The target is a DUF899 domain-containing protein from the Terrabacteria group.

Target sequence: MPEHTIGTREQWQAARDELATLEAEQAELERKVVKRRRQLPWVPVEKQYRFDTEDGSKTLAELFDGRSQLLAYNIMFGPDYELGACPGCSNVGDELDATRVHLSHRDVSLICFSRAPIDRLTAYKQRMGWQFPYVSTHQTEFPFDFGLALTPEQAQQIPEVTELIENPPGWLEEWGRQVGAKLEDGLRENPSFIAFARENGTVYHTYTVSAPDPFVAPYNASLLERTPKAQPDEPRVWRKDEYPD

Starting minibinder sequence: SKAYVREVLEDPLRGQVLALATLMAYNQAVARYLELRAKGSDDDDELEEAEEALEAIIAMYRILESGMFGDPEGLASVADDDVDKALAFIFGR

Co-folded model of the target and the binder:
Amino acid sequence: MPEHTIGTREQWQAARDELATLEAEQAELERKVVKRRRQLPWVPVEKQYRFDTEDGSKTLAELFDGRSQLLAYNIMFGPDYELGACPGCSNVGDELDATRVHLSHRDVSLICFSRAPIDRLTAYKQRMGWQFPYVSTHQTEFPFDFGLALTPEQAQQIPEVTELIENPPGWLEEWGRQVGAKLEDGLRENPSFIAFARENGTVYHTYTVSAPDPFVAPYNASLLERTPKAQPDEPRVWRKDEYPD
Amino acid sequence: SKAYVREVLEDPLRGQVLALATLMAYNQAVARYLELRAKGSDDDDELEEAEEALEAIIAMYRILESGMFGDPEGLASVADDDVDKALAFIFGR
């Protein structure tokens, strides 16, 4: 099958106009989803969580840092990941760090969560050069209560987890090499965005989105989709400090 | 099988695991294909097998995206053989 066609400007414009029709349909659906997302009910968070942060222990309400909205990204990074967080999640972290200032000025505090202890998060944040608050959920029930991770007991009861661990496919073994962790620990976490609002002293959970939704993937994938040679191939995911050249 | 995938998607925890495994397997399938293509593999069968695995994983990925919104058209639009190939690659069978 040919990978590309050489044509005139007029041929390009005709094909581009046909594509624009599909793009308009996609944009209309996206507007409907935004409206529905903002209509989701707010669910009070009644359980008291305390998190280790770089500035000491904080409650969920304190993570808002005086703003009325909190957006967090769950980076796959457990206590036994010896080589660092998931590379894909690290790409997202790079992108979130760049945009954090704009969210802060629109009443949204942006943070990241991971299950590893705070000293591990602090070291990894320094390695990656990130400035966002990086908050440890280590030894809390928070990641399990909000579906960001499975407990070991939950994972042990899932037949797919057992099969993958007992006969690891190559993709799982490679992931294990990249993060330096037990394979089960990768299957227990879910890269996710989670959002909260605070009103009249009450914290509400408002939204969560997780794999396989492309929104939790690095935005650079969307940029690559708009380049002509990216299809069907995608580049290997690397942490920004690990490229071989 | 499609019946297996439908059963898994009805259980939120099993669905979460399959969705994550598919995403991670897809990344590896792409990486393997690119590696073989860049090397100019002397074994055309090896490259062809990598292409078939990638196509099957892409089909599974699309099923999971549409199935998560409760739309059975996504699952119905994929060949049974592609689902079976994808599951074989995901689970290392």

Every structure and binding outcome here is a computed prediction, with no affinity measurement behind it.

## Mutant 1: Q28Y and L34Q

What do Q28Y and L34Q, both in the binder's second helix, do to binding?

Prediction: Together they are computed to be highly favorable, and this mutant becomes the parent sequence. Binder Gln28 touched only target Trp171, whereas Tyr28 spreads across Gly170, Trp171 and Glu174. Binder Leu34 lay against target Asp233, while Gln34 just grazes Gln231 and Pro235. The broad aromatic contact is a plausible source of the gain, but neither swap is tested alone.

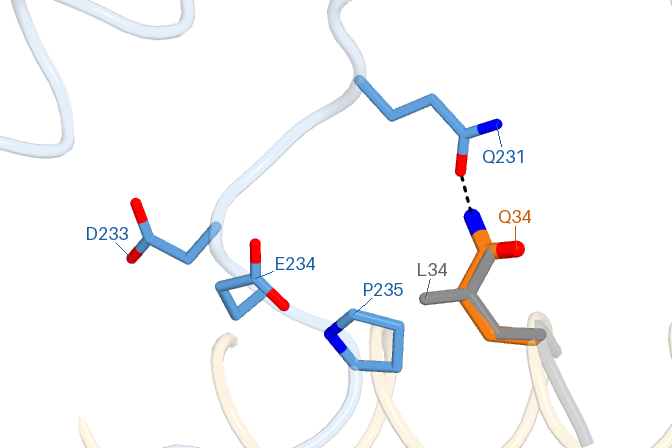
L34Q near target Gln231, Asp233 and Pro235, with the old side chain in gray, the new one in orange and target residues in blue. In every panel, a dashed line is a polar contact in that particular model; the discussion ignores those that don't recur across predictions.

## Mutant 2: Q16Y and L20R

How does the same helix take Q16Y and L20R, one turn apart?

Prediction: The pair is predicted to improve binding, and both swaps enter the parent sequence. Binder Gln16 hydrogen-bonded to target Asn190; Tyr16 bonds to the backbone of Leu148 and Asn190 and leans on Leu150. Binder Leu20 rested against target Met76 and Pro191. Arg20 keeps the Met76 contact and donates hydrogen bonds to the target backbone at Gly186 and Glu189, which a leucine side chain cannot do.

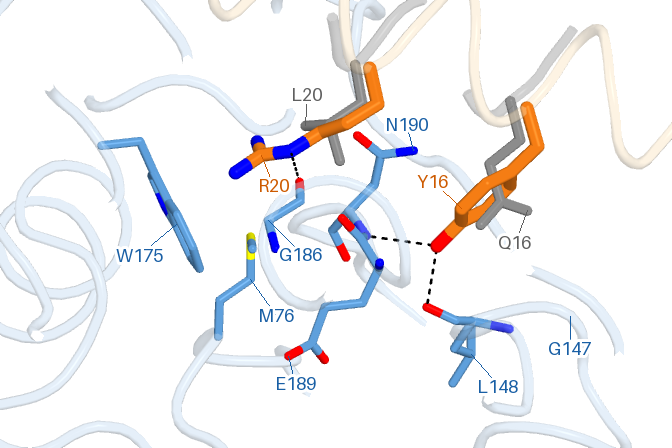
Q16Y and L20R with target Met76, Leu148, Gly186, Glu189 and Asn190.

## Mutant 3: Y16Q

What if Y16Q restores the binder's glutamine while Arg20 stays?

Prediction: Computed affinity rises, making this the parent sequence. Gln16 gives up the tyrosine's backbone bonds and simply rests on target Asn190. Meanwhile binder Leu13, Arg14 and Arg20 pick up target Leu150, Pro159 and Pro191, respectively, although Arg20 loses its bond to Gly186. The smaller side chain may let its neighbors settle more comfortably. Since only L20R separates this sequence from mutant 1, that swap is computed to be favorable in its own right.

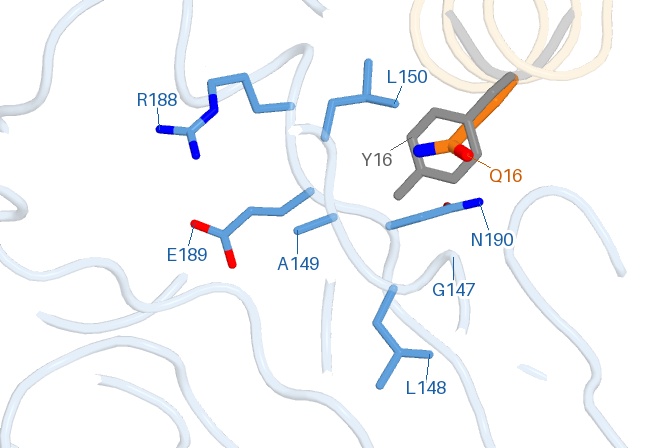
Y16Q beside target Leu148, Leu150, Glu189 and Asn190.

## Mutant 4: L13R and Y61R

What comes of adding arginines to the second and third helices with L13R and Y61R?

Prediction: Modelled affinity holds about level, so the parent sequence stays. Binder Arg13 retains the leucine's contacts with target Leu150 and Gln154 but loses Ile158. Binder position 61 has no steady partner on the target as either tyrosine or arginine.

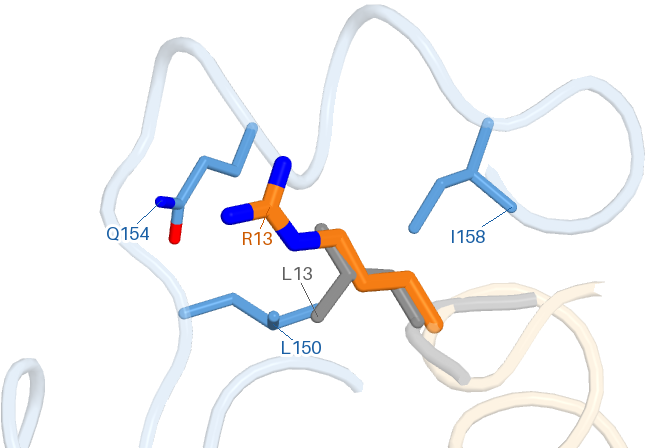
L13R with target Leu150, Gln154 and Ile158.

## Mutant 5: Y61R

Does Y61R matter on its own?

Prediction: It is computed to be roughly neutral and is not carried forward. Neither side chain engages the target consistently, which probably explains the tolerance. Binder Arg20 loses its bond to the backbone of target Glu189, at no evident cost.

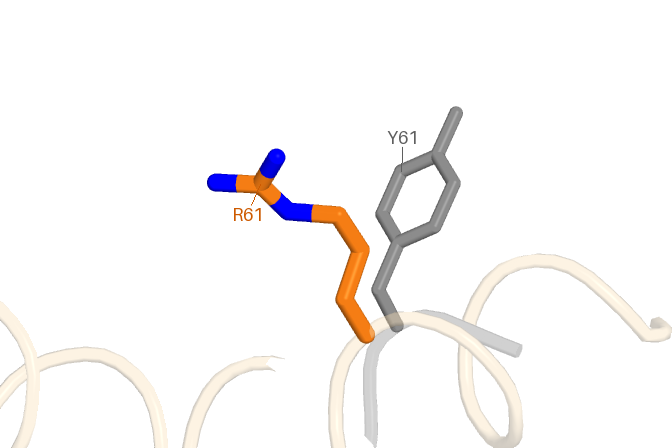
Y61R, with no target residue near enough to be drawn.

## Mutant 6: L13R

And what does L13R do alone?

Prediction: This swap is predicted to impair binding, and the binder keeps Leu13. Arginine again loses target Ile158, suggesting that a charged side chain suits this largely nonpolar patch less well than leucine. Binder Arg14 and Arg20 also slip off target Pro159 and Pro191. The contacts do not explain why the penalty disappears alongside Y61R.

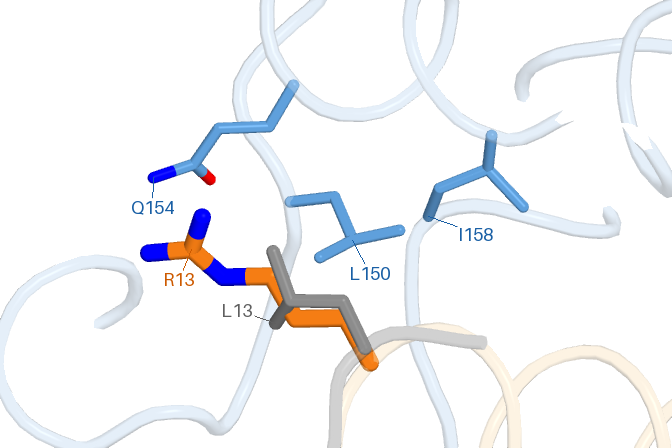
The single swap L13R beside target Leu150, Gln154 and Ile158.

## Mutant 7: L64F and I90V

How does the complex respond to L64F in the third helix and I90V in the fifth?

Prediction: Its computed stability is essentially unchanged, and neither swap is kept. Binder Phe64 meets target Pro212 just as leucine did. Binder position 90 hydrogen-bonds to target Trp171 through its own backbone, so the bond survives the shortening of isoleucine to valine.

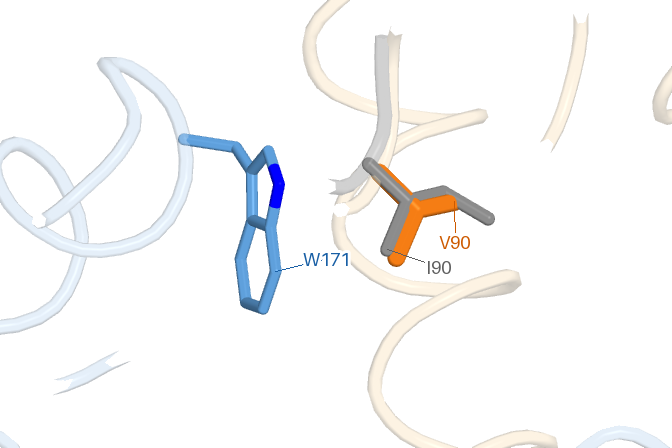
I90V next to target Trp171.

## Mutant 8: R14N

What happens when R14N puts a short, neutral side chain in the second helix?

Prediction: Computed affinity falls sharply, and the parent sequence stands. Binder Arg14 lay along target Pro159 and formed a salt bridge with Glu160. Asn14 has neither the reach nor the charge for this and touches only Ile158. Nearby, binder Leu13 loses target Gln154 and binder Val17 loses target Ile158, so the arginine may anchor this whole stretch of helix.

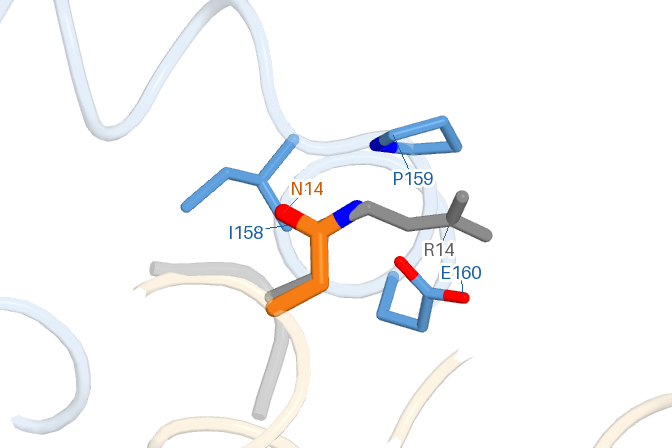
R14N with target Ile158, Pro159 and Glu160.

## Mutant 9: R14L and A21W

How does a more hydrophobic second helix, with R14L and A21W, fare?

Prediction: The swaps are predicted to destabilize the complex severely and are dropped. Binder Leu14 touches target Glu160 but cannot form the salt bridge. Where binder Ala21 met only target Trp171, Trp21 also reaches Glu160, Val161, Leu164 and Leu187. Yet binder Val17 loses target Ile158 and Val161, as though the large ring displaced it. Lost charge, added bulk or both could be responsible.

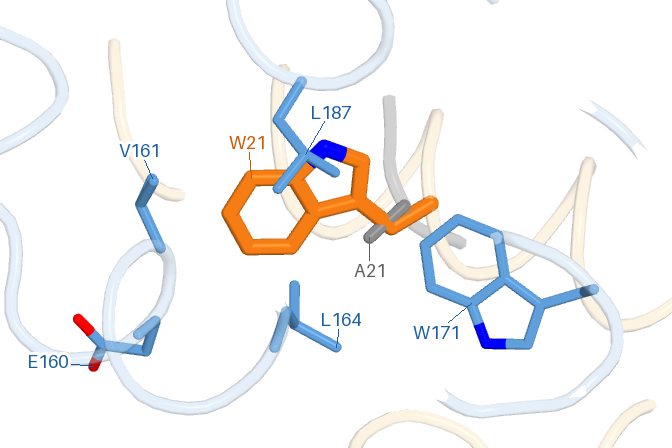
A21W among target Glu160, Val161, Leu164, Trp171 and Leu187.

## Mutant 10: Q16Y and A25V

What follows from pairing Q16Y with A25V, farther along the second helix?

Prediction: The combination is computed to be strongly unfavorable and is set aside. Binder Tyr16 regains its bonds to the backbone of target Leu148 and Asn190, while its neighbors lose the contacts they gained in mutant 3. Binder Val25 meets target Trp171 as alanine did, but with a branched side chain. Tyrosine has already trailed glutamine at position 16, and valine may add crowding.

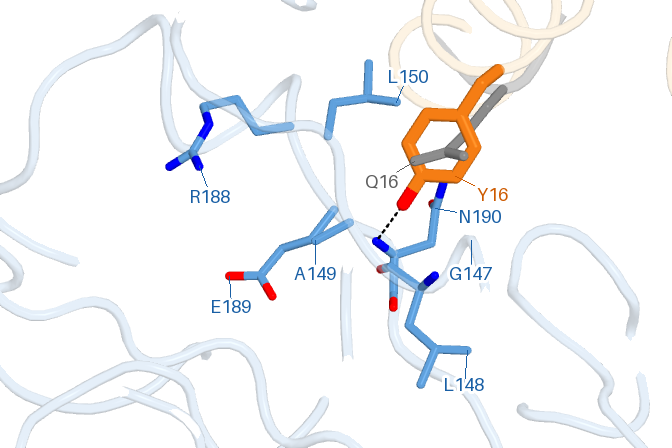
Q16Y with target Leu148, Leu150, Arg188, Glu189 and Asn190.

## Mutant 11: Q16M and F91Y

What is the effect of Q16M together with F91Y in the fifth helix?

Prediction: Modelled affinity falls, so neither swap is adopted. Binder Met16 leaves target Asn190 for Ala149, Leu150 and Glu189. Binder Tyr91 keeps the phenylalanine's contacts with target Glu163 and Leu164 but loses Glu160. Either shift could account for the decline.

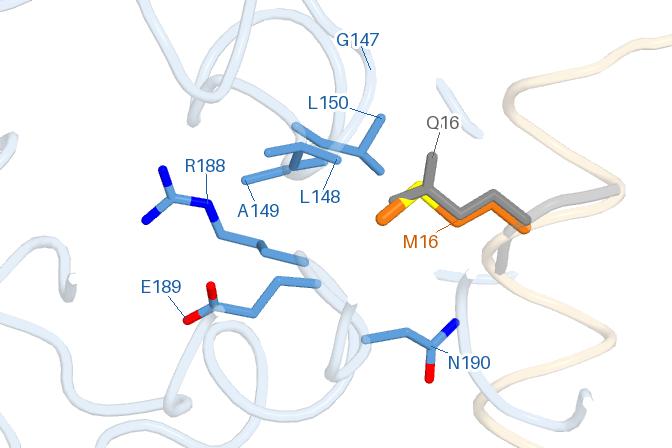
Q16M beside target Ala149, Leu150, Glu189 and Asn190.

## Mutant 12: L23M and F69Y

Do L23M in the second helix and F69Y in a binder loop change anything?

Prediction: They are predicted to impair binding, leaving the parent sequence in place. Binder Met23 adds target Ala211 to the leucine's contact with Pro212. Binder Phe69 only brushed that proline, and Tyr69 instead hydrogen-bonds to target Asp213. However, binder Leu64 and Arg14 lose target Pro212 and Pro159, respectively, and this disturbed packing may outweigh the new bond.

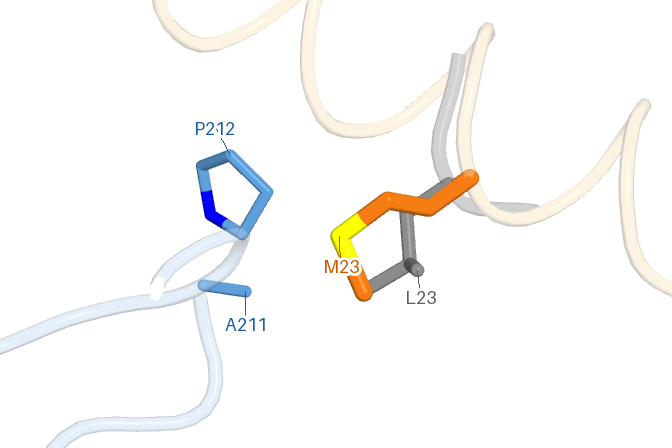
L23M with target Ala211 and Pro212.

## Mutant 13: Y28W and Q34Y

What do the larger aromatic side chains of Y28W and Q34Y bring to the second helix?

Prediction: Computed affinity is about the same, and the parent sequence is retained. Binder Trp28 covers target Gly170, Trp171 and Glu174 just as tyrosine did, suggesting that either ring can serve. Binder position 34 trades target Pro235 for Pro232.

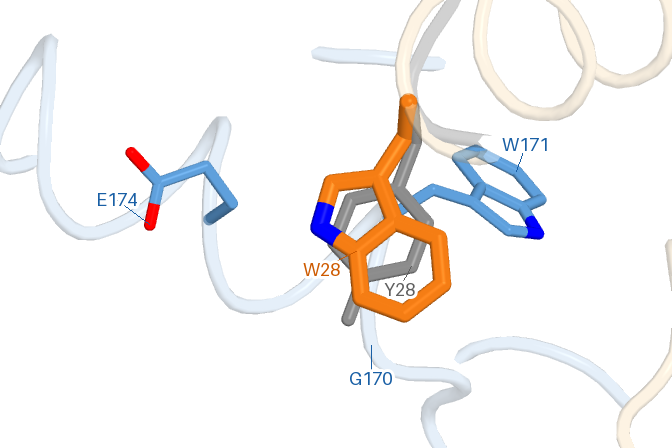
Y28W against target Gly170, Trp171 and Glu174.

## Mutant 14: R20N

How does R20N, a shorter polar side chain in the second helix, compare?

Prediction: It is computed to be unfavorable, so Arg20 stays in the binder. Arginine bonded to the backbone of target Glu189 and lay against Asn190 and Pro191. Asn20 merely skims Glu189, Asn190 and Ala211. Asparagine can donate hydrogen bonds too, but appears too short to make them with this target loop.

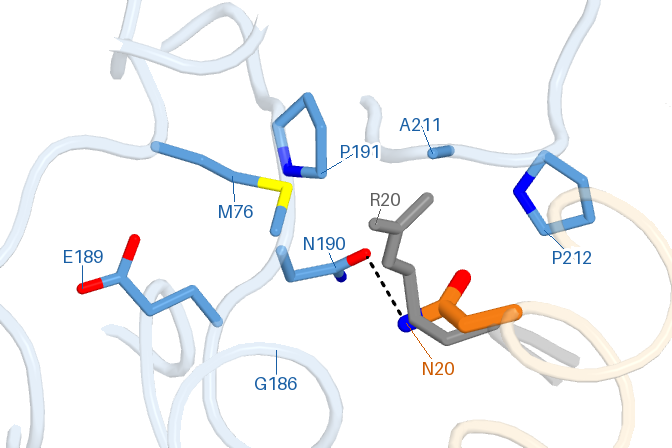
R20N near target Glu189, Asn190, Pro191 and Ala211.

## Mutant 15: A25I

What does A25I do by enlarging a nonpolar side chain in the second helix?

Prediction: Modelled affinity falls steeply, and the swap is discarded. Binder Ala25 and Ile25 both touch target Trp171, so the contacts alone offer no explanation. A reasonable inference is that there is little room for more than a methyl group against the ring, which would also fit the mutant containing A25V.

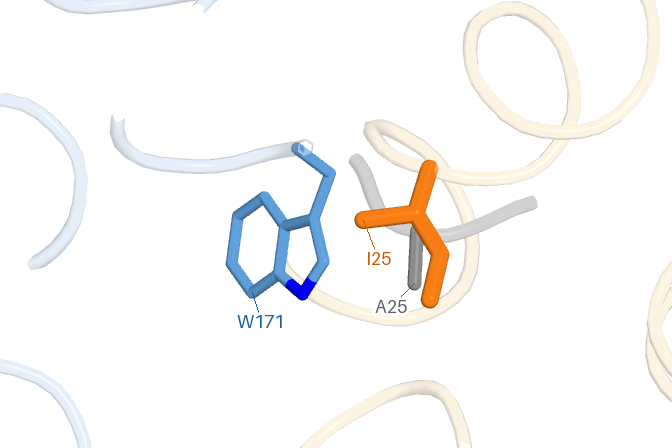
A25I beside target Trp171.

## Mutant 16: A25R and F91N

What if A25R and F91N make two nonpolar binder positions polar?

Prediction: The pair is predicted to destabilize the complex greatly and is not kept. In the parent sequence, Ala25 sits against target Trp171, and Phe91 against target Glu160, Glu163 and Leu164. The mutant cannot be placed reliably on the target, so its contacts are unknown. Crowding at position 25 and loss of the ring at 91 are both plausible causes.

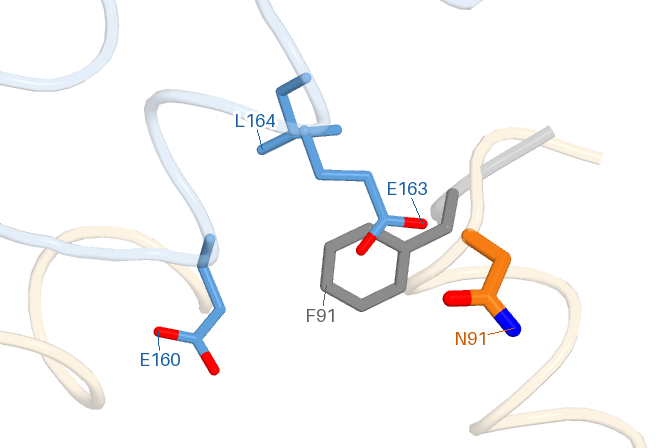
F91N, with the mutant laid onto the parent sequence's pose, beside target Glu160, Glu163 and Leu164.

## Mutant 17: L23F and M24R

How do the adjacent second-helix swaps L23F and M24R play out?

Prediction: They are computed to be unfavorable, and the parent sequence remains. Binder Phe23 keeps target Pro212 and adds Ala211. Binder Arg24, like methionine, lies against target Trp171 and Trp175, and it gains a hydrogen bond to the backbone of Gly186. Partly burying a charge may cost more than that bond returns, though the bulkier Phe23 could also be responsible.

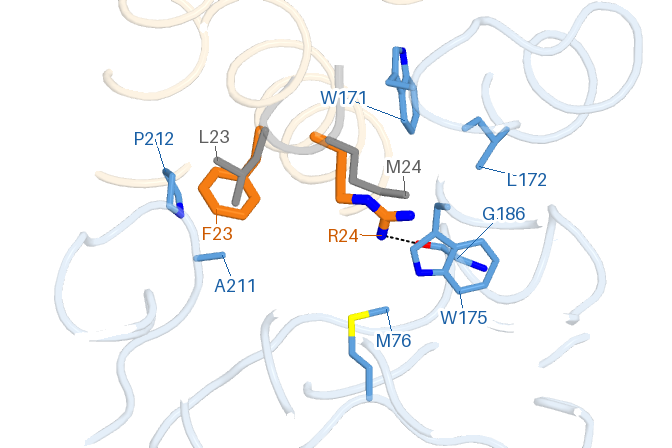
M24R and L23F with target Trp171, Trp175, Gly186, Ala211 and Pro212.

## What this target wants from a binder

The best design overall is mutant 3, which carries L20R, Q28Y and L34Q and is predicted to bind far better than the starting sequence.

Final sequence: SKAYVREVLEDPLRGQVLARATLMAYNYAVARYQELRAKGSDDDDELEEAEEALEAIIAMYRILESGMFGDPEGLASVADDDVDKALAFIFGR

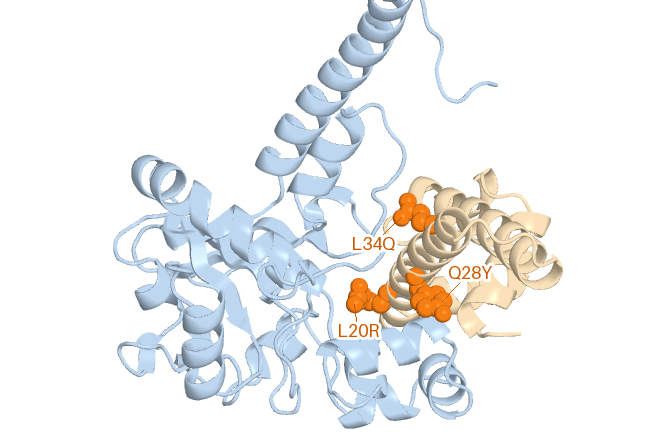
The whole final complex, with the target in pale blue, the binder in pale orange and the side chains changed by L20R, Q28Y and L34Q as orange spheres.

The predictions favor an interface carried by the binder's second helix, with long, charged side chains at positions 14 and 20. Arg14 pairs with target Glu160, and Arg20 reaches the target backbone at Glu189. Asparagine at either position lowers predicted affinity, especially at 14. Nearby, the models prefer leucine at binder position 13, against target Leu150 and Ile158, and glutamine over tyrosine at 16, against target Asn190.

Around target Trp171, the favored binder has small alanines at 21 and 25, a flexible, nonpolar Met24 and an aromatic ring at 28. Only the preference at 25 rests on a single swap; the others are inferred from pairs. Binder Val17 covers target Ile158 and Val161, binder Leu23 and Leu64 meet target Pro212, and binder Phe91 lies against target Leu164. Binder position 61 tolerates arginine, and positions 34, 64 and 90 also seem to allow some variation.

The predictions argue against removing the salt bridge, adding bulk at the alanines facing target Trp171, or judging a swap by its new hydrogen bonds alone. Several mutants gain such a bond while contacts elsewhere slip away, and their predicted affinity falls.